Engineer: The target is hydroxyacylglutathione hydrolase from Pseudomonadota: MLSYNHSNFTVHQLPVLKDNYIYLIEAHASSALIVIDPAEAVSVRRACRELGKPLTHIFNTHHHWDHTDGNQSLKKDFGAVVIGAAHDAERIPGINLKVSEASPPLVDGLNIRVLDVAGHTRGHIAYLLDDALFCGDTLFGAGCGRLFEGTPAQMWQSLQKIAQLDGNTRIYCAHEYTLANLAFAVMVDPENSTLKERLARDSEKRQQDIPTIPSTIEIEKATNPFLRPLDAAFLSAYAAGKAVKPEALAVFTHIRQQKDHF

The starting nanobody, numbered sequentially rather than by an antibody scheme, is: QVQLVESGGGMVQPGGSLRLSCAASGFTFSDYIMSWVRRAPGKGPEWVSVILPRRGKTSYADSVEGRFTISRDNAKNTLYLQMNSLKPEDTALYYCARLNGEHYQDSRTYWGQGTQVTVSS

Analyst: All structures here are computed, so every effect on binding is a prediction, not a measurement.

Engineer: What does Val50Tyr/Ser59Thr/Tyr104Arg do to the starting nanobody?

Analyst: Predicted binding is greatly reduced, and the design has no reliable placement on the target. In the binder's CDR2, Val50 originally grazes target Ala183, Val186 and Met187, while Ser59 rests against the latter two. In CDR3, Tyr104 lies against target Tyr177, Ala180 and Asn181 and hydrogen-bonds to Asn181 and Lys259. Crowding at position 50 or loss of the ring at 104 could matter, but their effects cannot be separated.

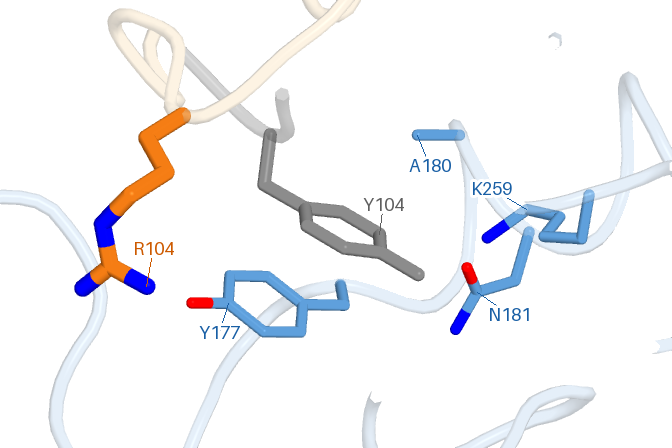
Tyr104Arg is overlaid on the starting pose, with the old side chain gray, the new one orange, and target Tyr177, Ala180, Asn181 and Lys259 blue. Here and below, any dashes link polar atoms that lie close in one sampled model; a bond that most other predictions lack is treated as absent in the text.

Engineer: How does Leu52Phe compare with the start?

Analyst: It improves predicted binding and becomes the best design so far. Leu52, in CDR2, contacts target Met187 and Phe262. Phenylalanine keeps both and also reaches Ala183 and Phe184, while binder Lys57 gains contact with Phe262. The larger, flat ring probably covers this hydrophobic patch more fully.

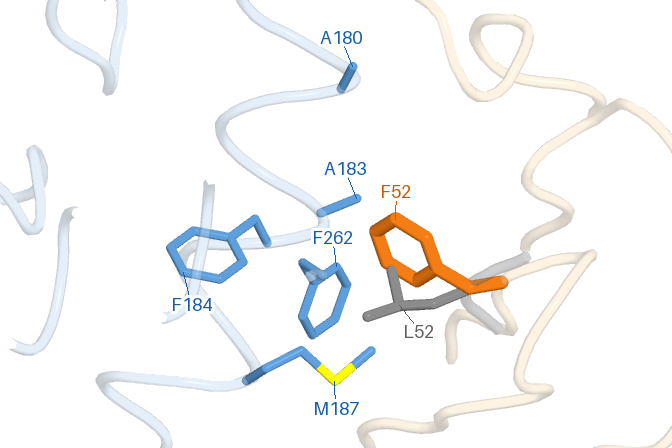
Leu52Phe is shown with target Ala180, Ala183, Phe184, Met187 and Phe262.

Engineer: From there, what about Phe52Ser/Tyr104Gly/Gln105Gly?

Analyst: Predicted binding is sharply reduced. Ser52 keeps only target Phe262, Gly104 has no stable contact, and position 105 stays at the fringe near target Lys18. The binder shifts, gaining contacts such as a hydrogen bond from its Arg39 to target Gln207, but losing others, including the bond from its Ser59 to the backbone of target Val186. Removing both aromatic rings plausibly costs too much packing, though no single change can be blamed.

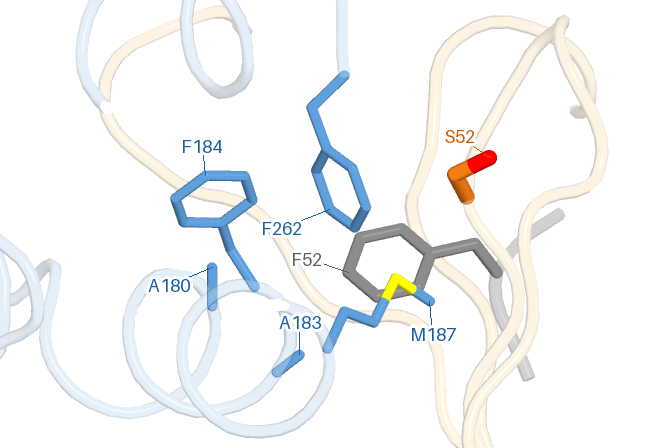
Phe52Ser is shown with target Ala180, Ala183, Phe184, Met187 and Phe262.

Engineer: What happens with Lys57Ala/Asn100Arg/Arg108Phe?

Analyst: There is a large reduction in predicted binding, with no trustworthy bound structure. In the best design so far, binder Lys57 leans on target Met187 and Phe262. In CDR3, Asn100 hydrogen-bonds to the backbone of target Ala180, and Arg108 lies against target Asp209. Arginine may be too long for position 100, and phenylalanine may be a poor neighbor for an aspartate, but neither change is isolated.

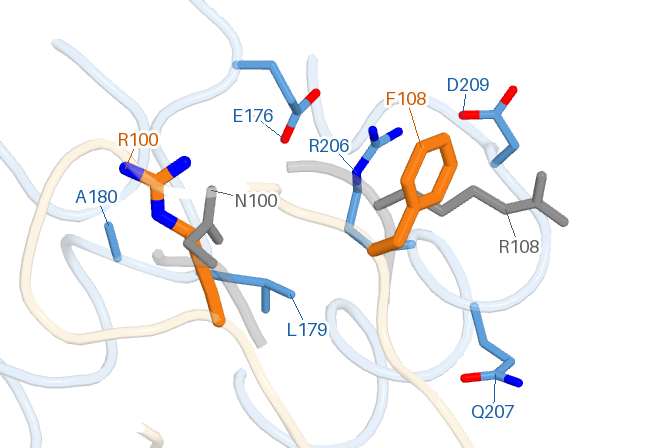
Asn100Arg/Arg108Phe is shown with target Glu176, Leu179, Ala180, Arg206, Gln207 and Asp209.

Engineer: And Tyr104Lys on its own?

Analyst: That strongly reduces predicted binding, and the binder's position becomes uncertain. Tyrosine offers a ring to target Tyr177 and Ala180 and hydrogen bonds to Asn181 and Lys259. Lysine would instead bring a flexible, positive chain near target Lys259, which may be unfavorable.

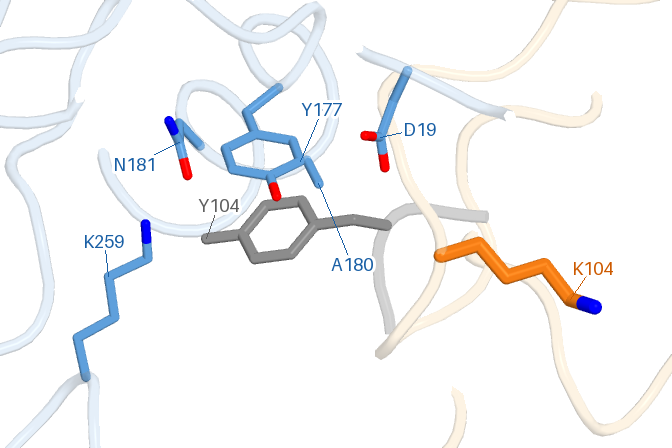
Tyr104Lys is overlaid on the earlier pose beside target Tyr177, Ala180, Asn181 and Lys259.

Engineer: How does Val50Met/Phe52Trp/Tyr104Ser fare?

Analyst: Predicted binding is much reduced, and no convincing complex forms. The changes enlarge both binder residues facing target Ala183 and Met187, while removing the ring that meets target Tyr177. The CDR2 pair may overfill its space, but this does not show how tryptophan alone would behave.

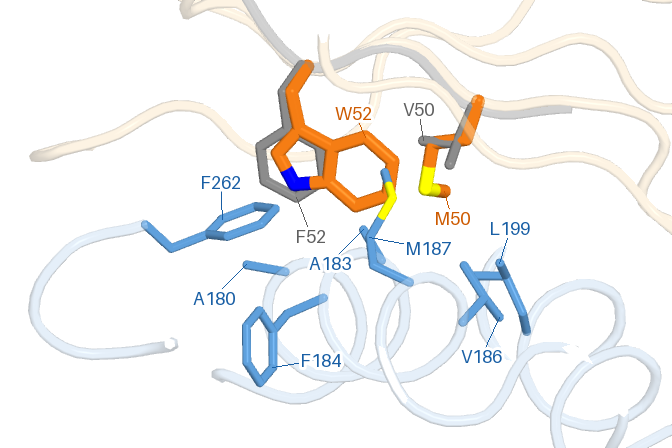
Val50Met/Phe52Trp is overlaid on the earlier pose near target Ala183, Phe184, Val186, Met187 and Phe262.

Engineer: What is the effect of Thr109Asn?

Analyst: A steep reduction in predicted binding. Thr109, in CDR3, sits against target Arg206, and their backbones share a hydrogen bond. With asparagine there is no dependable structure to inspect. Its longer, more polar side chain may disturb the close approach that this backbone pairing needs.

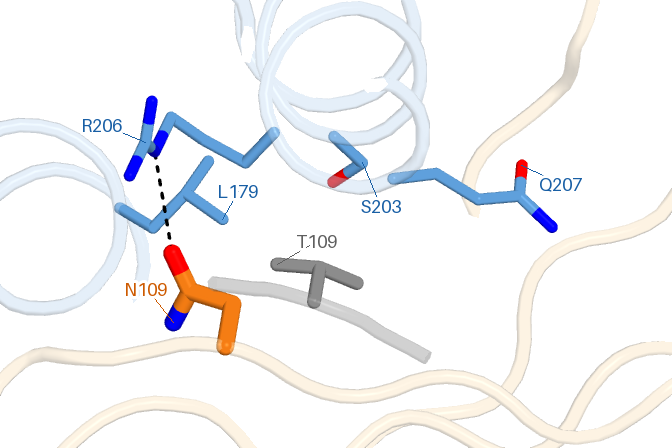
Thr109Asn is shown with target Leu179, Ser203, Arg206 and Gln207.

Engineer: What about Ile33Pro, in CDR1?

Analyst: Predicted binding is heavily reduced. Ile33 covers target Ala180 and Ala183, small residues on one face of a helix, whereas the proline design has no settled placement. Proline has less reach and restricts the backbone, and either could spoil the fit.

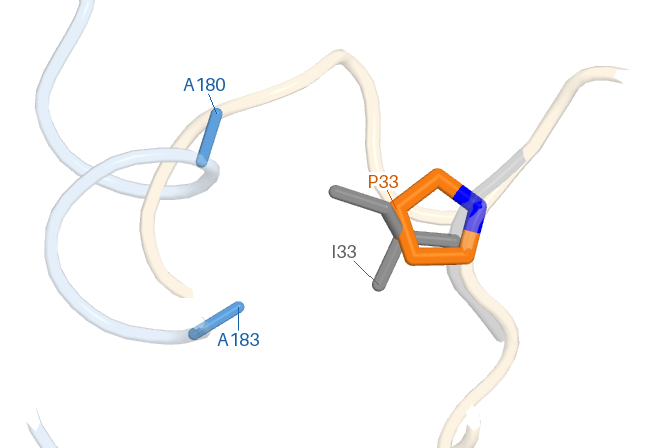
Ile33Pro is overlaid on the earlier pose beside target Ala180 and Ala183.

Engineer: And Ile33Leu?

Analyst: This also reduces predicted binding greatly, leaving the bound arrangement unclear. Leucine matches isoleucine in size and hydrophobicity but branches farther from the backbone. That suggests shape matters here, either against the target's alanines or in supporting the binder's own loops.

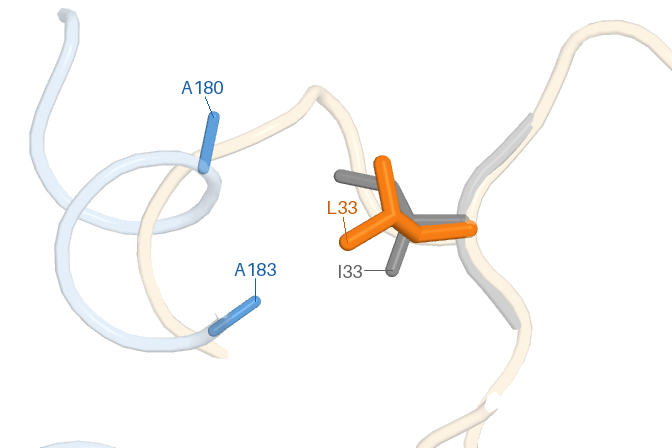
Ile33Leu is superimposed on the earlier pose next to target Ala180 and Ala183.

Engineer: What does Tyr104Met give?

Analyst: Markedly reduced predicted binding, with no reliable pose. Methionine is hydrophobic, but it is unlikely to reproduce tyrosine's flat packing or its hydrogen bonds to target Asn181 and Lys259. Since it is neutral, charge alone probably does not explain the lysine result. A long, flexible chain may simply fit this site poorly.

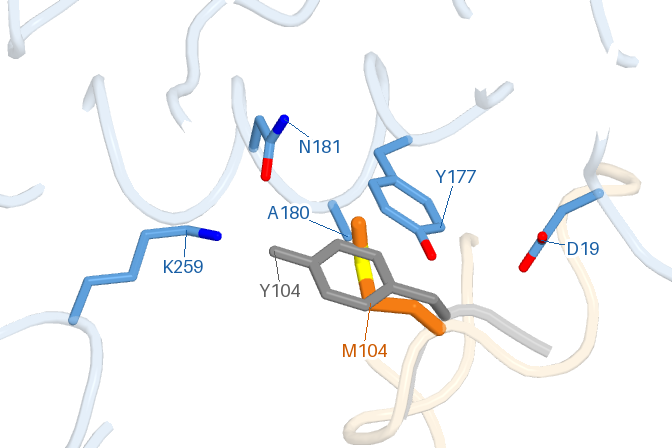
Tyr104Met is shown with target Asp19, Tyr177, Ala180, Asn181 and Lys259.

Engineer: How does Ile33Gln come out?

Analyst: Predicted binding is again far reduced, and the new contacts cannot be assigned. Glutamine would set a polar amide against target Ala180 and Ala183, whose methyl groups offer it no hydrogen bonds. Taken with proline and leucine, this points to a preference for isoleucine's particular nonpolar shape.

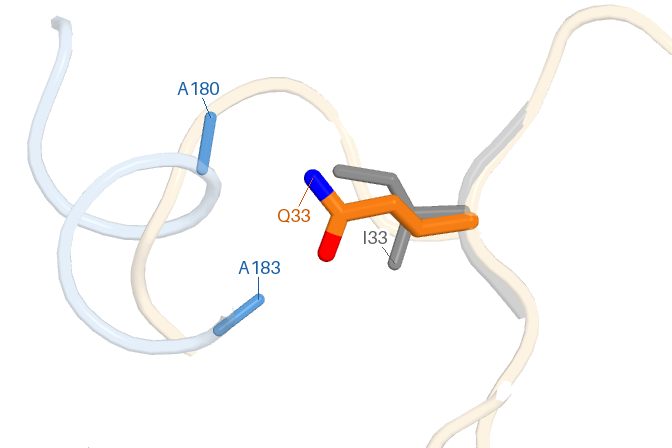
Ile33Gln is overlaid on the earlier pose with target Ala180 and Ala183.

Engineer: What follows from Thr58Glu?

Analyst: It severely reduces predicted binding, and no clear binding mode remains. Thr58, in CDR2, only brushes target Met187, so its contacts do not explain so large an effect. The added charge or an altered local backbone might be responsible.

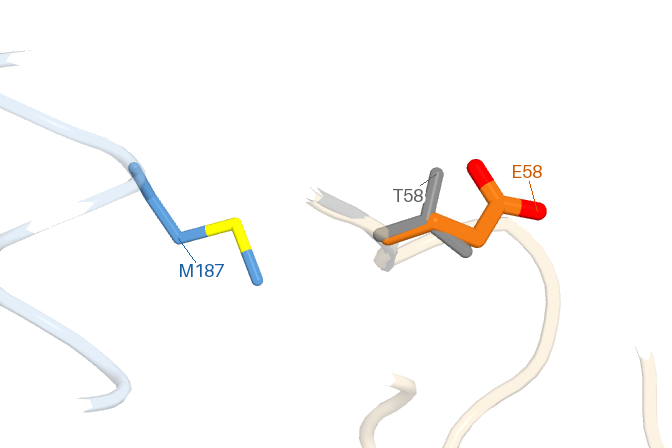
Thr58Glu is overlaid on the earlier pose beside target Met187.

Engineer: What about Arg55Asn?

Analyst: Predicted binding is greatly improved, making this the best design so far, with both Phe52 and Asn55. Arg55, in CDR2, hardly reaches target His261. Asparagine instead hydrogen-bonds to the backbone of target Phe262, and the backbone of binder Tyr60 gains a hydrogen bond to target Lys196. The short amide seems well placed to secure the end of the target chain, which binder Phe52 also contacts.

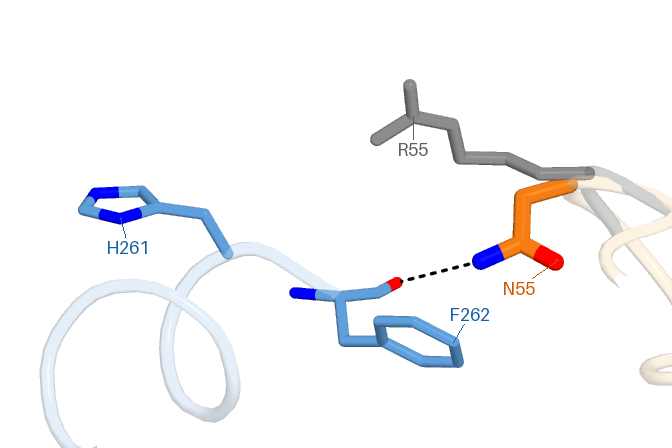
Arg55Asn is shown with target His261 and Phe262.

Engineer: On that design, what does Leu99Val do?

Analyst: It reduces predicted binding by a wide margin and is not kept. Leu99, in CDR3, skims target Leu179 and Ser203, while the shorter valine makes firmer contact with Leu179. That looks harmless, so the contacts do not account for the result.

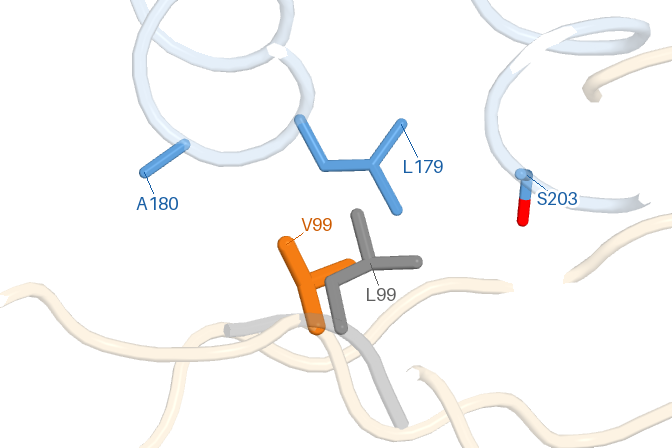
Leu99Val is shown with target Leu179, Ala180 and Ser203.

Engineer: And Leu99Val/Tyr104Gly/Thr109Ser?

Analyst: Predicted binding is improved, and all three changes enter the best design so far. Val99 now meets both Leu179 and Ala180 of the target. Gly104 gives up tyrosine's packing and hydrogen bonds, merely grazing target Lys18 and Asp19, and binder Asn100 lets go of target Ala180. Ser109 loses threonine's contact with target Leu179 but keeps the packing and backbone bond with Arg206.

Because Leu99Val alone is unfavorable, the gain depends on one or both of its companions. Perhaps glycine lets CDR3 relax so that valine sits closer to the helix, but that is an inference.

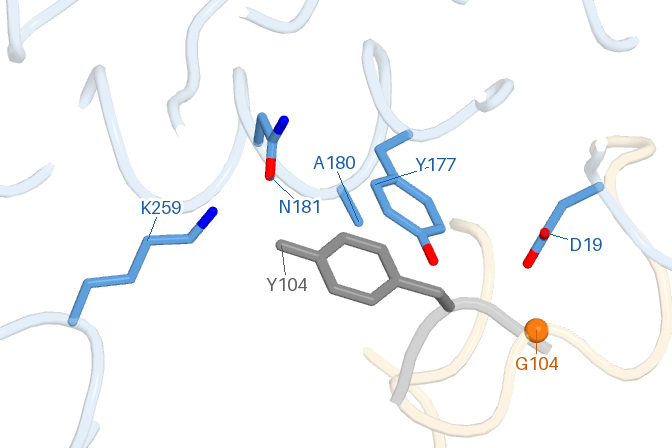
Tyr104Gly is shown with target Asp19, Tyr177, Ala180, Asn181 and Lys259.

Engineer: How does Phe52Ser fare in that background?

Analyst: Predicted binding is strongly reduced, so Phe52 stays. Serine keeps target Phe262 but loses Ala183, Phe184 and Met187. Binder Ile33 picks up contact with Phe262, while binder Lys57 leaves it and comes near the like-charged target Lys242. Binder Arg108 also loses its hydrogen bond to the backbone of target Gln207. As a lone change, this supports the idea that the ring anchors CDR2 on the hydrophobic patch.

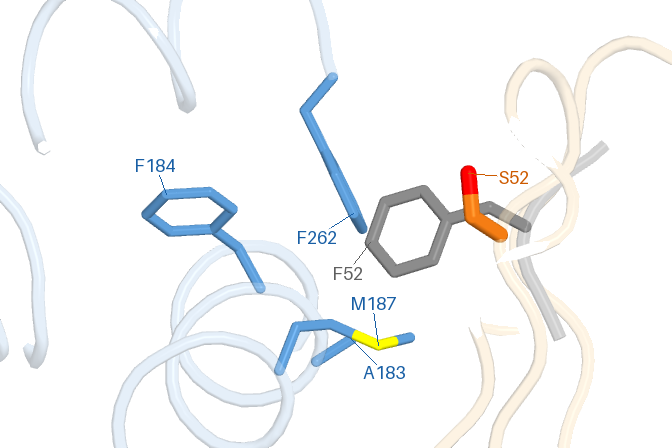
Phe52Ser is shown with target Ala183, Phe184, Met187 and Phe262.

Engineer: Which design is best overall?

Analyst: The one carrying Leu52Phe/Arg55Asn/Leu99Val/Tyr104Gly/Thr109Ser. Its predicted binding is greatly improved over the start, and its interface is modeled with confidence. Its sequence is: QVQLVESGGGMVQPGGSLRLSCAASGFTFSDYIMSWVRRAPGKGPEWVSVIFPRNGKTSYADSVEGRFTISRDNAKNTLYLQMNSLKPEDTALYYCARVNGEHGQDSRSYWGQGTQVTVSS

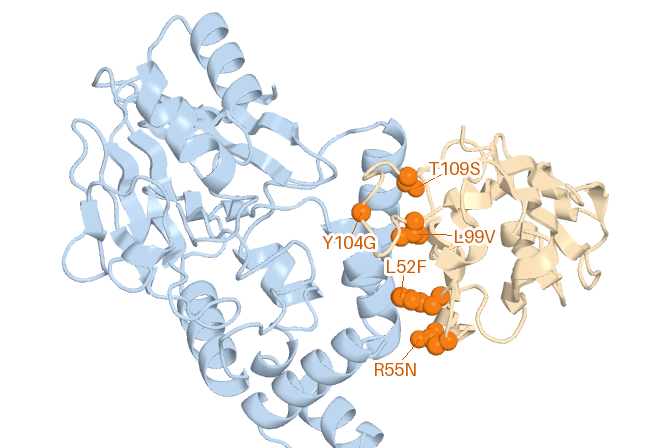
The whole final complex shows the target in pale blue and the binder in pale orange, with side chains that differ from the start as orange spheres.

Engineer: So what does this target want from a binder?

Analyst: The predictions favor well-fitted hydrophobic side chains along the target helix from Leu179 to Met187. That means phenylalanine at binder position 52, bridging the helix and target Phe262, and isoleucine at 33. Around them, they favor short polar residues: asparagine at 55, bonding to the backbone of target Phe262, and serine or threonine at 109, where the backbone pairs with target Arg206. Valine at 99 and glycine at 104 are favored only as a set with Ser109.

The binder's framework also contributes, with Trp47 against target Val186, Lys196, Leu199 and Ala200, and Trp111 against target Ser203, Glu204 and Gln207. Binder Arg39 and Asp62 form salt bridges with target Glu204 and Lys196, respectively. These positions are never varied, so the case for them rests on modeled contacts alone.

The predictions disfavor serine at binder position 52, proline, leucine or glutamine at 33, glutamate at 58, asparagine at 109, long flexible chains at 104, and valine at 99 by itself. They suggest preserving the hydrophobic anchors and judging CDR3 changes in combination.